# Side-chain changes in a minibinder against a Mog protein

The binder covered a patch of helix, strand and loop on the molybdopterin biosynthesis Mog protein from Actinomycetes. On this surface, nonpolar prolines, valines, alanines and isoleucine lay among arginines and acidic residues. All structures here were predicted, and every binding outcome was calculated from them rather than measured.

Target sequence: MSQFQPPSRSRRRVRPASGAAASPPDSESGPQPGREADSDSAPVPQKSLQPLPEPVRGAVITVSDRCAAGTREDRSGPLAVRLLAEHDVIVRAARIVPDGTEPVREAIEEAVTAGARVVLTTGGTGVTPRDLTPEGTAPLLQARLEGIEAQIRSHGLSKTPLAGLSRGLVGVTGRGAGSALVVNAPGSRGGVADTVAVVGPLVPHVLEQLGGGDH

Starting binder, 64 residues: QDEYYKTKAQREAFEYLYNLLAKRYPKLFKKINNGKGPEEVTFEQFDKLYNALFEEMKKKRKKK

Modelled complex:
């Protein structure tokens, strides 16, 4: 038995979108004697990124119905805790929540309220009906960092085409010192490792733009 | 309480983190947990160490 709609010839109404070109930059800093780069080696070496001046609080949220029910062991959350510590983002332990928009939103909000500057979720980024982590995350983001999303995807695609299936978001909850960087990682250990490999070195720069340290 | 230490993956991550912090902040860890290793520390005791770490950092910023 086929499952299609009755033949209705309704056309989707398409409203014209008005797109204005972005305004060009019209001011620059005046000329200053530039400092020579200490190194002109290969692009984006790990040593060219500044470390955090001091550790920050982080949170890891494993999003999985089966882990929450106790029928599957969470191996990705503990890995994220360890990998983030190498970037001076200190997480007490991974928290496990079920899939769903509300559990994800609540867990991220609670982490930020508790002082986390970096929140990493793992799981719920695919296309199954229970994969709702991006939908729980998006309303919390004042700004998306789509370039970092693309960097994570590009890094994962160098290893597997399956990295293209992730709908994970990267963004910030605000622009002030009480705001946080939020990152959705895939549920696999490889996906967590790829995510932290890209985002970890960038954390100091992001937090500097948000006004830096703990209040 | 022990939910954070139930699996091998959880214990390994905790031990890694605990030992990293103990090496980096030896005076704080001696003061709070009296030199205990990670196998002798409850999650509640670690939570106290975790929060004390960030209070110590606030003190360092005020000195600077």
């Amino acid at each position: 038995m086929s499952q299609f709609q009755p033949p209705s010839r309704s056309r989707r109404r398409v409203r014209p979108a008005s797109g204005a070109a972005a305004s060009p930059p019209d001011s620059e800093s005046g000329p200053q004697p530039g400092r020579e780069a200490d190194s002109d080696s290969a692009p984006v070496p790990q040593k060219s990124l500044q470390p955090l001046p001091e550790p920050v609080r982080g949170a890891v949220i494993t999003v999985s119905d089966r882990c929450a029910a106790g029928t599957r062991e969470d191996r990705s959350g503990p890995l994220a805790v360890r990998l983030l510590a190498e970037h001076d983002v200190i997480v007490r332990a991974a928290r496990i929540v079920p899939d769903g928009t509300e559990p994800v939103r609540e867990a991220i909000e609670e982490a930020v309220t508790a002082g986390a500057r970096v929140v990493l979720t793992t799981g719920g980024t695919g296309v199954t009906p229970r994969d709702l982590t991006p939908e729980g995350t998006a309303p919390l983001l004042q700004a998306r960092l789509e370039g970092i999303e693309a960097q994570i995807r590009s890094h994962g695609l160098s290893k597997t085409p399956l990295a293209g299936l992730s709908r994970g978001l990267v963004g910030v909850t605000g622009r002030g010192a009480g705001s946080a960087l939020v990152v959705n990682a895939p549920g696999s250990r490889g996906g967590v490792a790829d995510t932290v490999a890209v985002v970890g070195p960038l954390v100091p720069h992001v937090l500097e733009q948000l006004g830096g340290g703990d209040h | 309480q022990d939910e954070y230490y139930k699996t091998k993956a959880q214990r390994e991550a905790f031990e890694y983190l605990y030992n990293l912090l103990a090496k980096r902040y030896p005076k704080l860890f001696k003061k709070i947990n009296n030199g205990k290793g990670p196998e002798e520390v409850t999650f509640e005791q670690f939570d106290k160490l975790y929060n004390a770490l960030f209070e110590e950092m606030k003190k360092k910023r005020k000195k600077k």

The binder's first helix lay against target P78, R82, A85, E86 and I90. Its third helix ran along target E54 to R57 and I90 to R92, while its N-terminal loop reached target E73 and A93. Each round introduced mutations into the template, meaning the best design up to that point, and was judged against it.

## Round 1: F54→I

The mutation F54→I, in the binder's third helix, was strongly disfavored by the calculation. The phenylalanine had rested against target V56, R57 and I90. Isoleucine kept V56 and reached P55 but lost R57 and I90, while binder R61 gained a contact with target H215. The shorter, branched side chain probably could not span the surface that the ring had covered. The starting design remained the template.

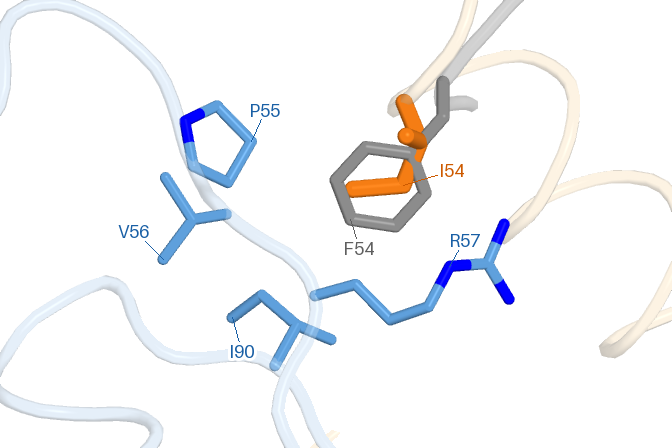
Binder F54→I, with the old side chain in gray, the new one in orange, and target P55, V56, R57 and I90 in blue. Only one of the repeated predictions is pictured each time, with dashes for its possible hydrogen bonds; some don't hold up in repeat predictions, and the text doesn't count them.

## Round 2: R24→V

With R24→V in its first helix, the binder was predicted to bind far worse. The arginine had formed a salt bridge with target D88, whereas valine found no stable partner and the binder shifted on the target. Valine has neither the reach nor the charge for that pairing, which may have helped to position the helix. R24 was retained.

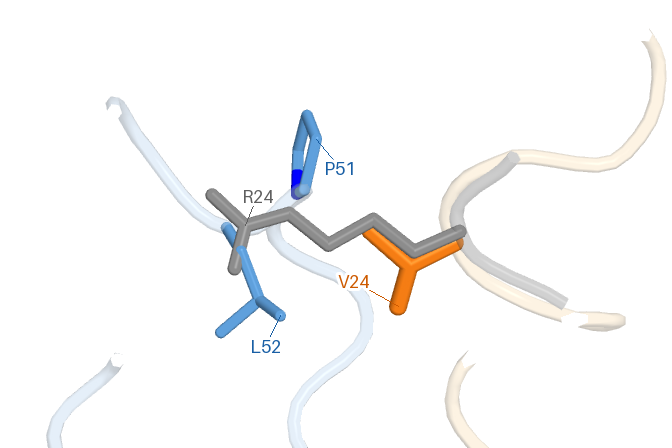
Binder R24→V, with the old binder laid onto the new pose and target P51 and L52 drawn.

## Round 3: D47→S and M57→I

The pair D47→S and M57→I, both in the binder's third helix, was computed to be favorable. The aspartate's salt bridge with target R92 gave way to a glancing contact from serine. Isoleucine lay against target E54 and P55, as methionine had done.

These contacts did not explain the gain, and neither mutation could be credited separately. They did suggest that the salt bridge was dispensable in this combination. Both mutations entered the template.

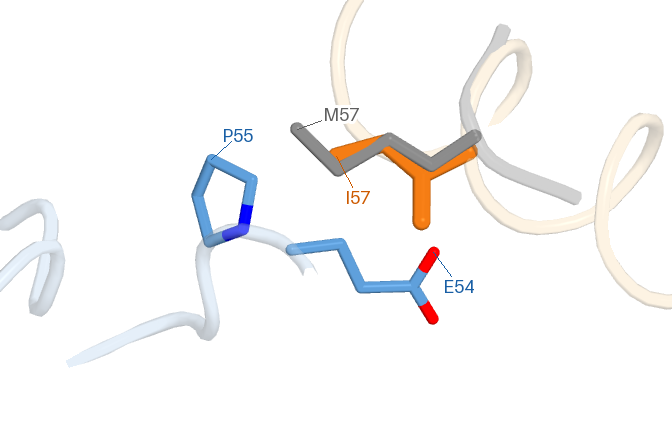
Binder M57→I beside target E54 and P55.

## Round 4: T7→N and Y50→W

Combining T7→N in the binder's N-terminal loop with Y50→W in its third helix was computed to be highly unfavorable. Asparagine preserved the threonine's contact with target E73. The tyrosine had touched target R57, I90, V91 and R92 and made a hydrogen bond to the I90 backbone; tryptophan lost that bond and the V91 contact.

Elsewhere, binder Q10 reached target P78, but binder F54 lost target P55 and binder R61 lost its salt bridge with target E54. This round alone could not apportion the penalty, and neither mutation was kept.

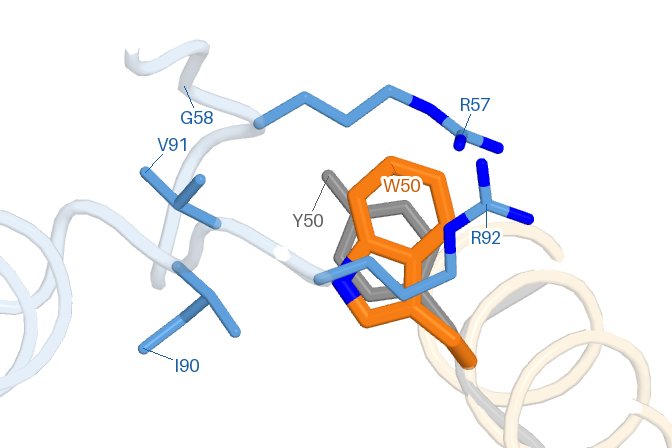
Binder Y50→W among target R57, G58, I90, V91 and R92.

## Round 5: Y50→W

The binder carrying Y50→W alone was predicted to bind far worse. Tryptophan stayed against target R57, I90 and R92, again without the V91 contact or the hydrogen bond to the I90 backbone. This mutation was therefore sufficient for a large penalty. The bulkier indole probably fitted poorly in a site that accommodated a single ring tipped with a hydroxyl. The template kept Y50.

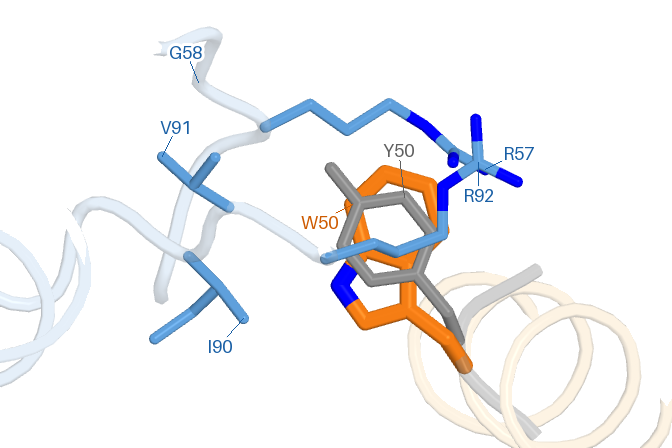
The single binder mutation Y50→W, with target R57, G58, I90, V91 and R92.

## Round 6: N51→D

The calculation was essentially indifferent to N51→D in the binder's third helix. A hydrogen bond from asparagine to target R57 was replaced by salt bridges from aspartate to target R57 and R92. Although the charges were complementary, ion pairs at a surface compete with water, and the cost of desolvation may have offset their attraction. N51 stayed in the template.

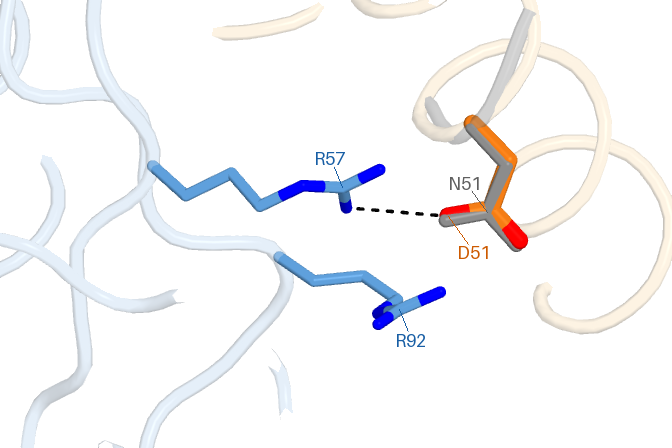
Binder N51→D with target R57 and R92.

## Round 7: I57→E

Introducing I57→E into the binder's third helix was disfavored by the calculation. Glutamate maintained the contacts with target E54 and P55, but brought its negative charge close to that of E54. Repulsion was a plausible cause, since the methionine and isoleucine previously accommodated here were both uncharged. A new contact between binder L53 and target P55 did not compensate, and I57 was retained.

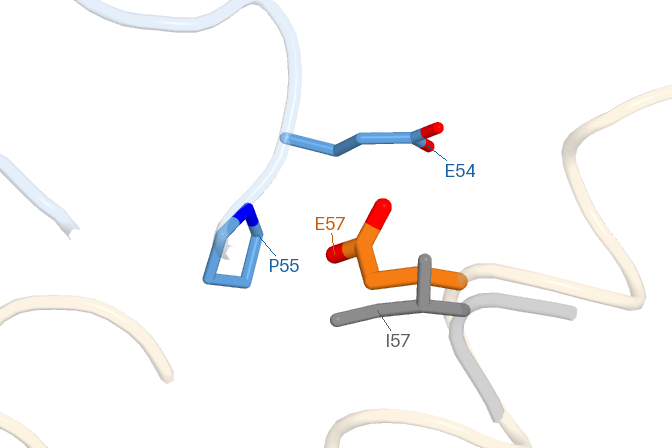
Binder I57→E next to target E54 and P55.

## Round 8: L20→T and F54→M

A binder with L20→T in the first helix and F54→M in the third was predicted to bind worse. Leucine had leaned on target A85, whereas threonine made no persistent contact. Methionine reached target R57 and I90 but gave up P55 and V56, which the phenylalanine had also covered. The salt bridge from binder R61 to target E54 disappeared as well.

Reduced coverage at binder position 54 echoed round 1, although either mutation could have contributed. Both were discarded.

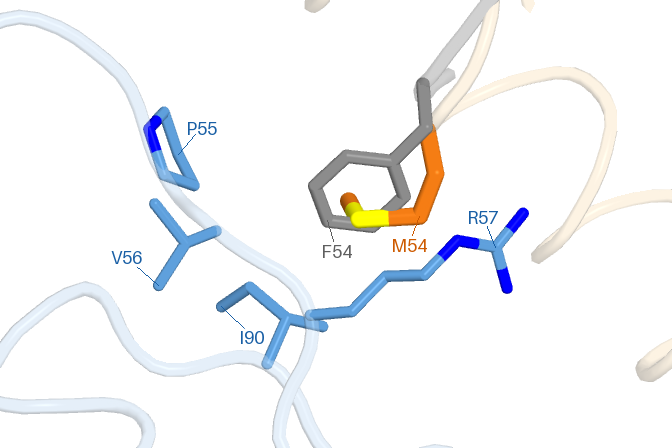
Binder F54→M against target P55, V56, R57 and I90.

## Round 9: R61→L

Near the end of the binder's third helix, R61→L was computed to be roughly neutral. Leucine only grazed target E54, with which the arginine had formed a salt bridge. Binder K60, however, came against E54 and formed a salt bridge of its own. The neighboring lysine may thus have stood in for the arginine. The template was left unchanged.

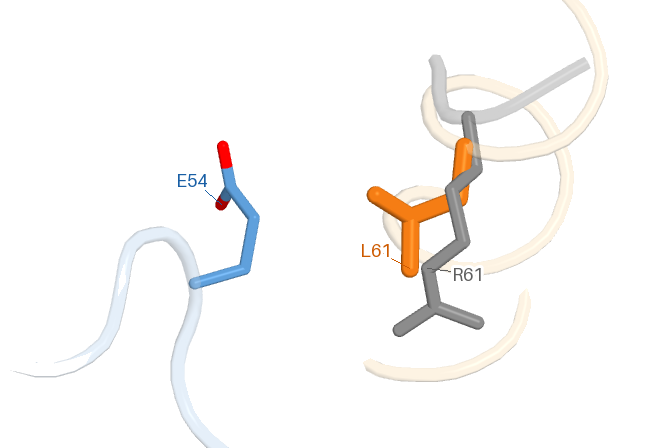
Binder R61→L near target E54.

## Round 10: F54→I

The mutation F54→I, now made in the binder carrying S47 and I57, was strongly disfavored by the calculation. Phenylalanine had covered target P55, V56, R57 and I90, of which isoleucine retained only R57. Binder A9 also lost contact with target R75.

The surviving contacts differed from those in round 1, but in both cases isoleucine covered only part of the patch and missed target I90. This supported the inference that the ring's reach mattered, and F54 was kept.

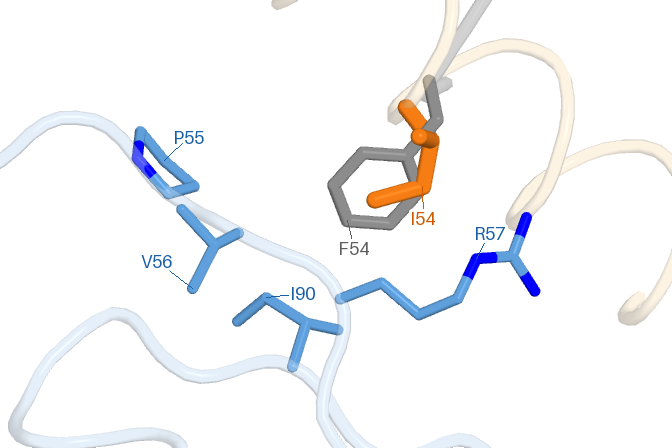
Binder F54→I with target P55, V56, R57 and I90.

## Round 11: L17→V

The binder with L17→V in its first helix was predicted to bind better. Leucine had pressed against target I90, while the smaller valine only brushed V81, A85, I90 and V91. New contacts appeared elsewhere: binder Y5 made a hydrogen bond to the backbone of target R92, binder A13 met target V81, and binder R24 met target P55. Binder A9 lost target R75.

Removing bulk may have let neighboring parts of the binder settle against the target. V17 joined S47 and I57 in the template.

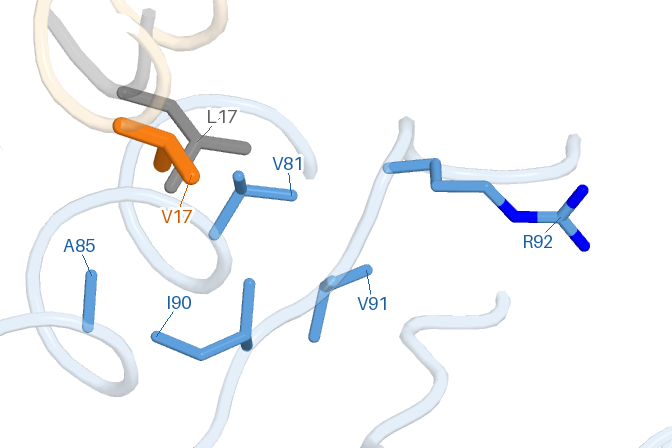
Binder L17→V facing target V81, A85, I90, V91 and R92.

## Round 12: T7→N

On its own, T7→N in the binder's N-terminal loop was computed to be unfavorable. Asparagine kept the contact with target E73 and added a hydrogen bond to the backbone of target D74. Binder Q10 reached target P78, and binder R61 touched target H215 and bonded to its backbone.

Against these gains, binder Y5 lost its hydrogen bond to the backbone of target R92. A rearranged loop may have cost more than it gained, though the contacts did not settle the cause. T7 was retained.

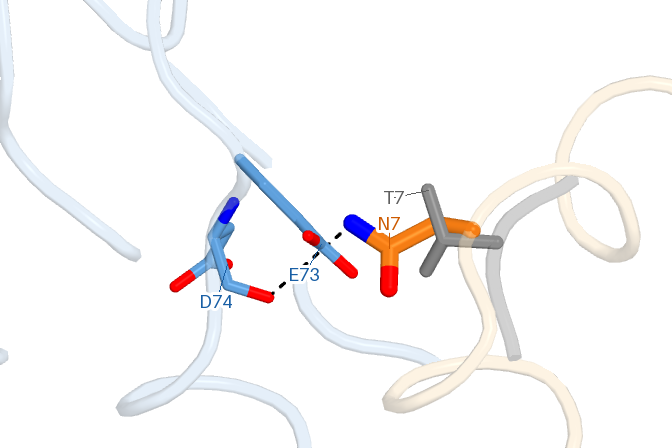
Binder T7→N beside target E73 and D74.

## Round 13: L20→T

With L20→T alone in its first helix, the binder was predicted to bind about as well as the template. Leucine by now made only a marginal contact with target A85, and threonine made no lasting one. Target E54 gained a hydrogen bond from binder Y25 and a salt bridge from binder K60.

The result pointed toward F54→M as the source of the penalty in round 8, but only tentatively, because the template had since changed. L20 stayed.

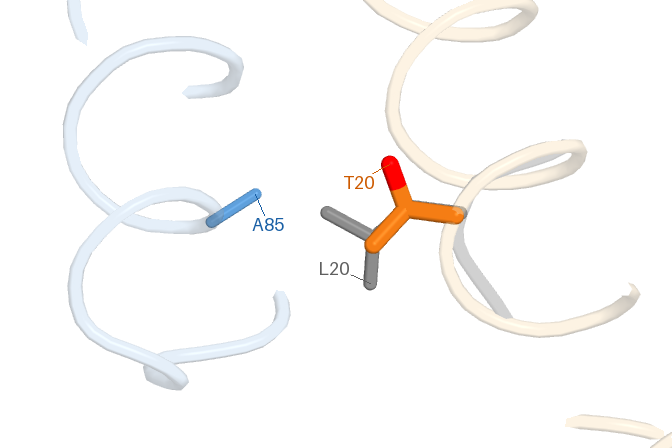
Binder L20→T near target A85.

## Round 14: T7→N and Y50→W

The pair T7→N and Y50→W, applied to the binder containing V17, was computed to be very unfavorable. Asparagine stayed against target E73 and added a hydrogen bond to it. Tryptophan kept target R57 and R92 and, this time, the hydrogen bond to the I90 backbone, but no longer nestled against I90. Binder Q10 gained target P78, binder R24 lost target P55, and binder Y5 and S47 lost their hydrogen bonds to target R92.

Designs with W50 thus fared badly with or without the bond to I90, suggesting a problem of size or shape, although T7→N may have contributed here. Neither mutation was carried forward.

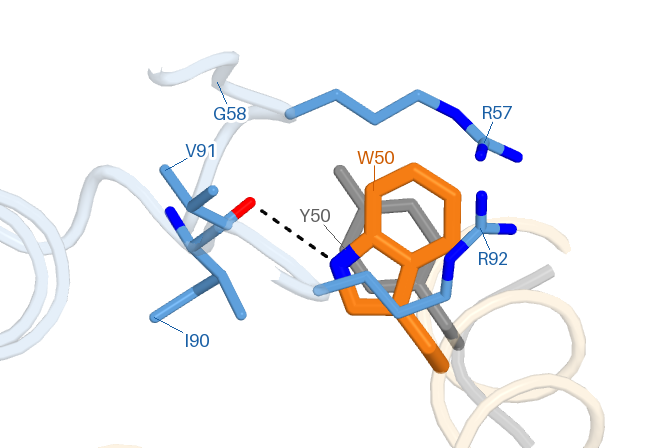
Binder Y50→W surrounded by target R57, G58, I90, V91 and R92.

## Round 15: A9→I and F43→R

Together, A9→I in the binder's first helix and F43→R in its third were disfavored by the calculation. Isoleucine added target R75 to the alanine's contact with P78. Phenylalanine had lain against target R92 and A93, whereas arginine held no consistent contact, and the binder moved.

In the new pose, binder F14 met target V81 and R92, and binder V17 sat more firmly on V81. Binder Y5, T7 and R24 lost their respective interactions with target R92, E73 and P55. A positive charge may have been a poor replacement for a ring beside target R92, but the mutations were not tested separately. The template was unchanged.

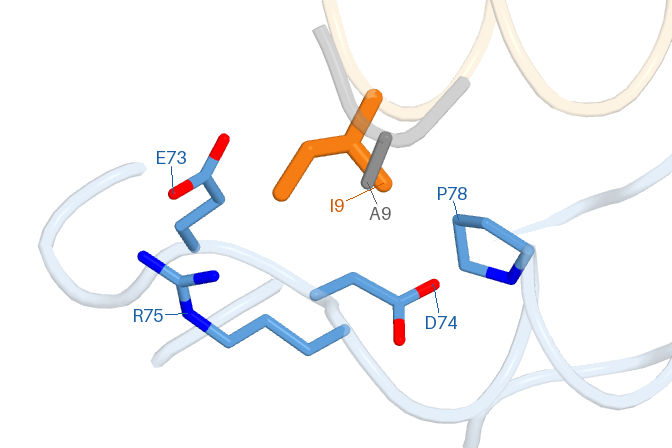
Binder A9→I with target E73, D74, R75 and P78.

## Round 16: V17→M and F46→Q

The binder bearing V17→M in the first helix and F46→Q in the third was predicted to bind far worse. Methionine pressed against target V81, A85, I90 and V91, which valine had only skimmed. Glutamine exchanged the phenylalanine's packing against target R92 for a hydrogen bond to its backbone. Binder Y5 and F43 lost their interactions with R92, and binder R24 lost target P55.

Renewed bulk at binder position 17 may have reversed the settling inferred in round 11, and removing the ring may have loosened the packing around target R92. These effects could not be separated, and both mutations were rejected.

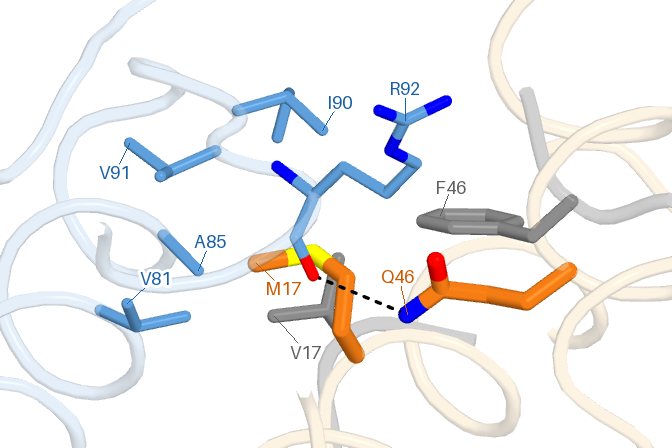
Binder V17→M and F46→Q with target V81, A85, I90, V91 and R92.

## The final design: L17→V, D47→S and M57→I

The best design was the template established in round 11, which was predicted to bind far better than the starting binder. Its interface was modelled with confidence.

Final sequence: QDEYYKTKAQREAFEYVYNLLAKRYPKLFKKINNGKGPEEVTFEQFSKLYNALFEEIKKKRKKK

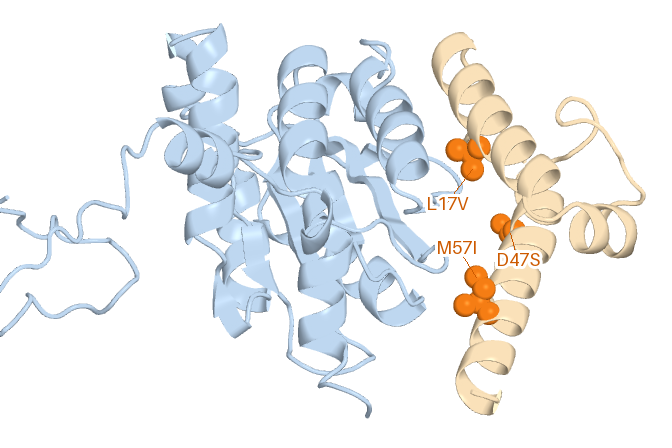
The whole final complex, with the target in pale blue, the binder in pale orange and the side chains that differ from the start as orange spheres.

## What the predictions favored at this surface

The predictions favored aromatic side chains on the binder's third helix. Binder F54 spanned target P55 to R57 and I90, while binder Y50 lay against target R57, I90 and R92 and bonded to the I90 backbone. Isoleucine at 54 and tryptophan at 50 each carried a large computed penalty. Binder F43 and F46 both lay against target R92, although the evidence for keeping them came only from paired mutations.

On the binder's first helix, the calculation favored arginine at 24, paired with target D88, and a compact valine at 17. In the binder's loop it preferred threonine to asparagine at 7. Serine at 47 and isoleucine at 57 were favored as a pair, while binder positions 20, 51 and 61 tolerated the single substitutions tried.

The predictions argued against an acidic side chain at binder position 57, beside target E54, and less certainly against a basic one at 43 or added bulk at 17. Extra hydrogen bonds and salt bridges did not reliably help. The favored designs kept the aromatic contacts around target I90 and R92 together with the salt bridge to target D88.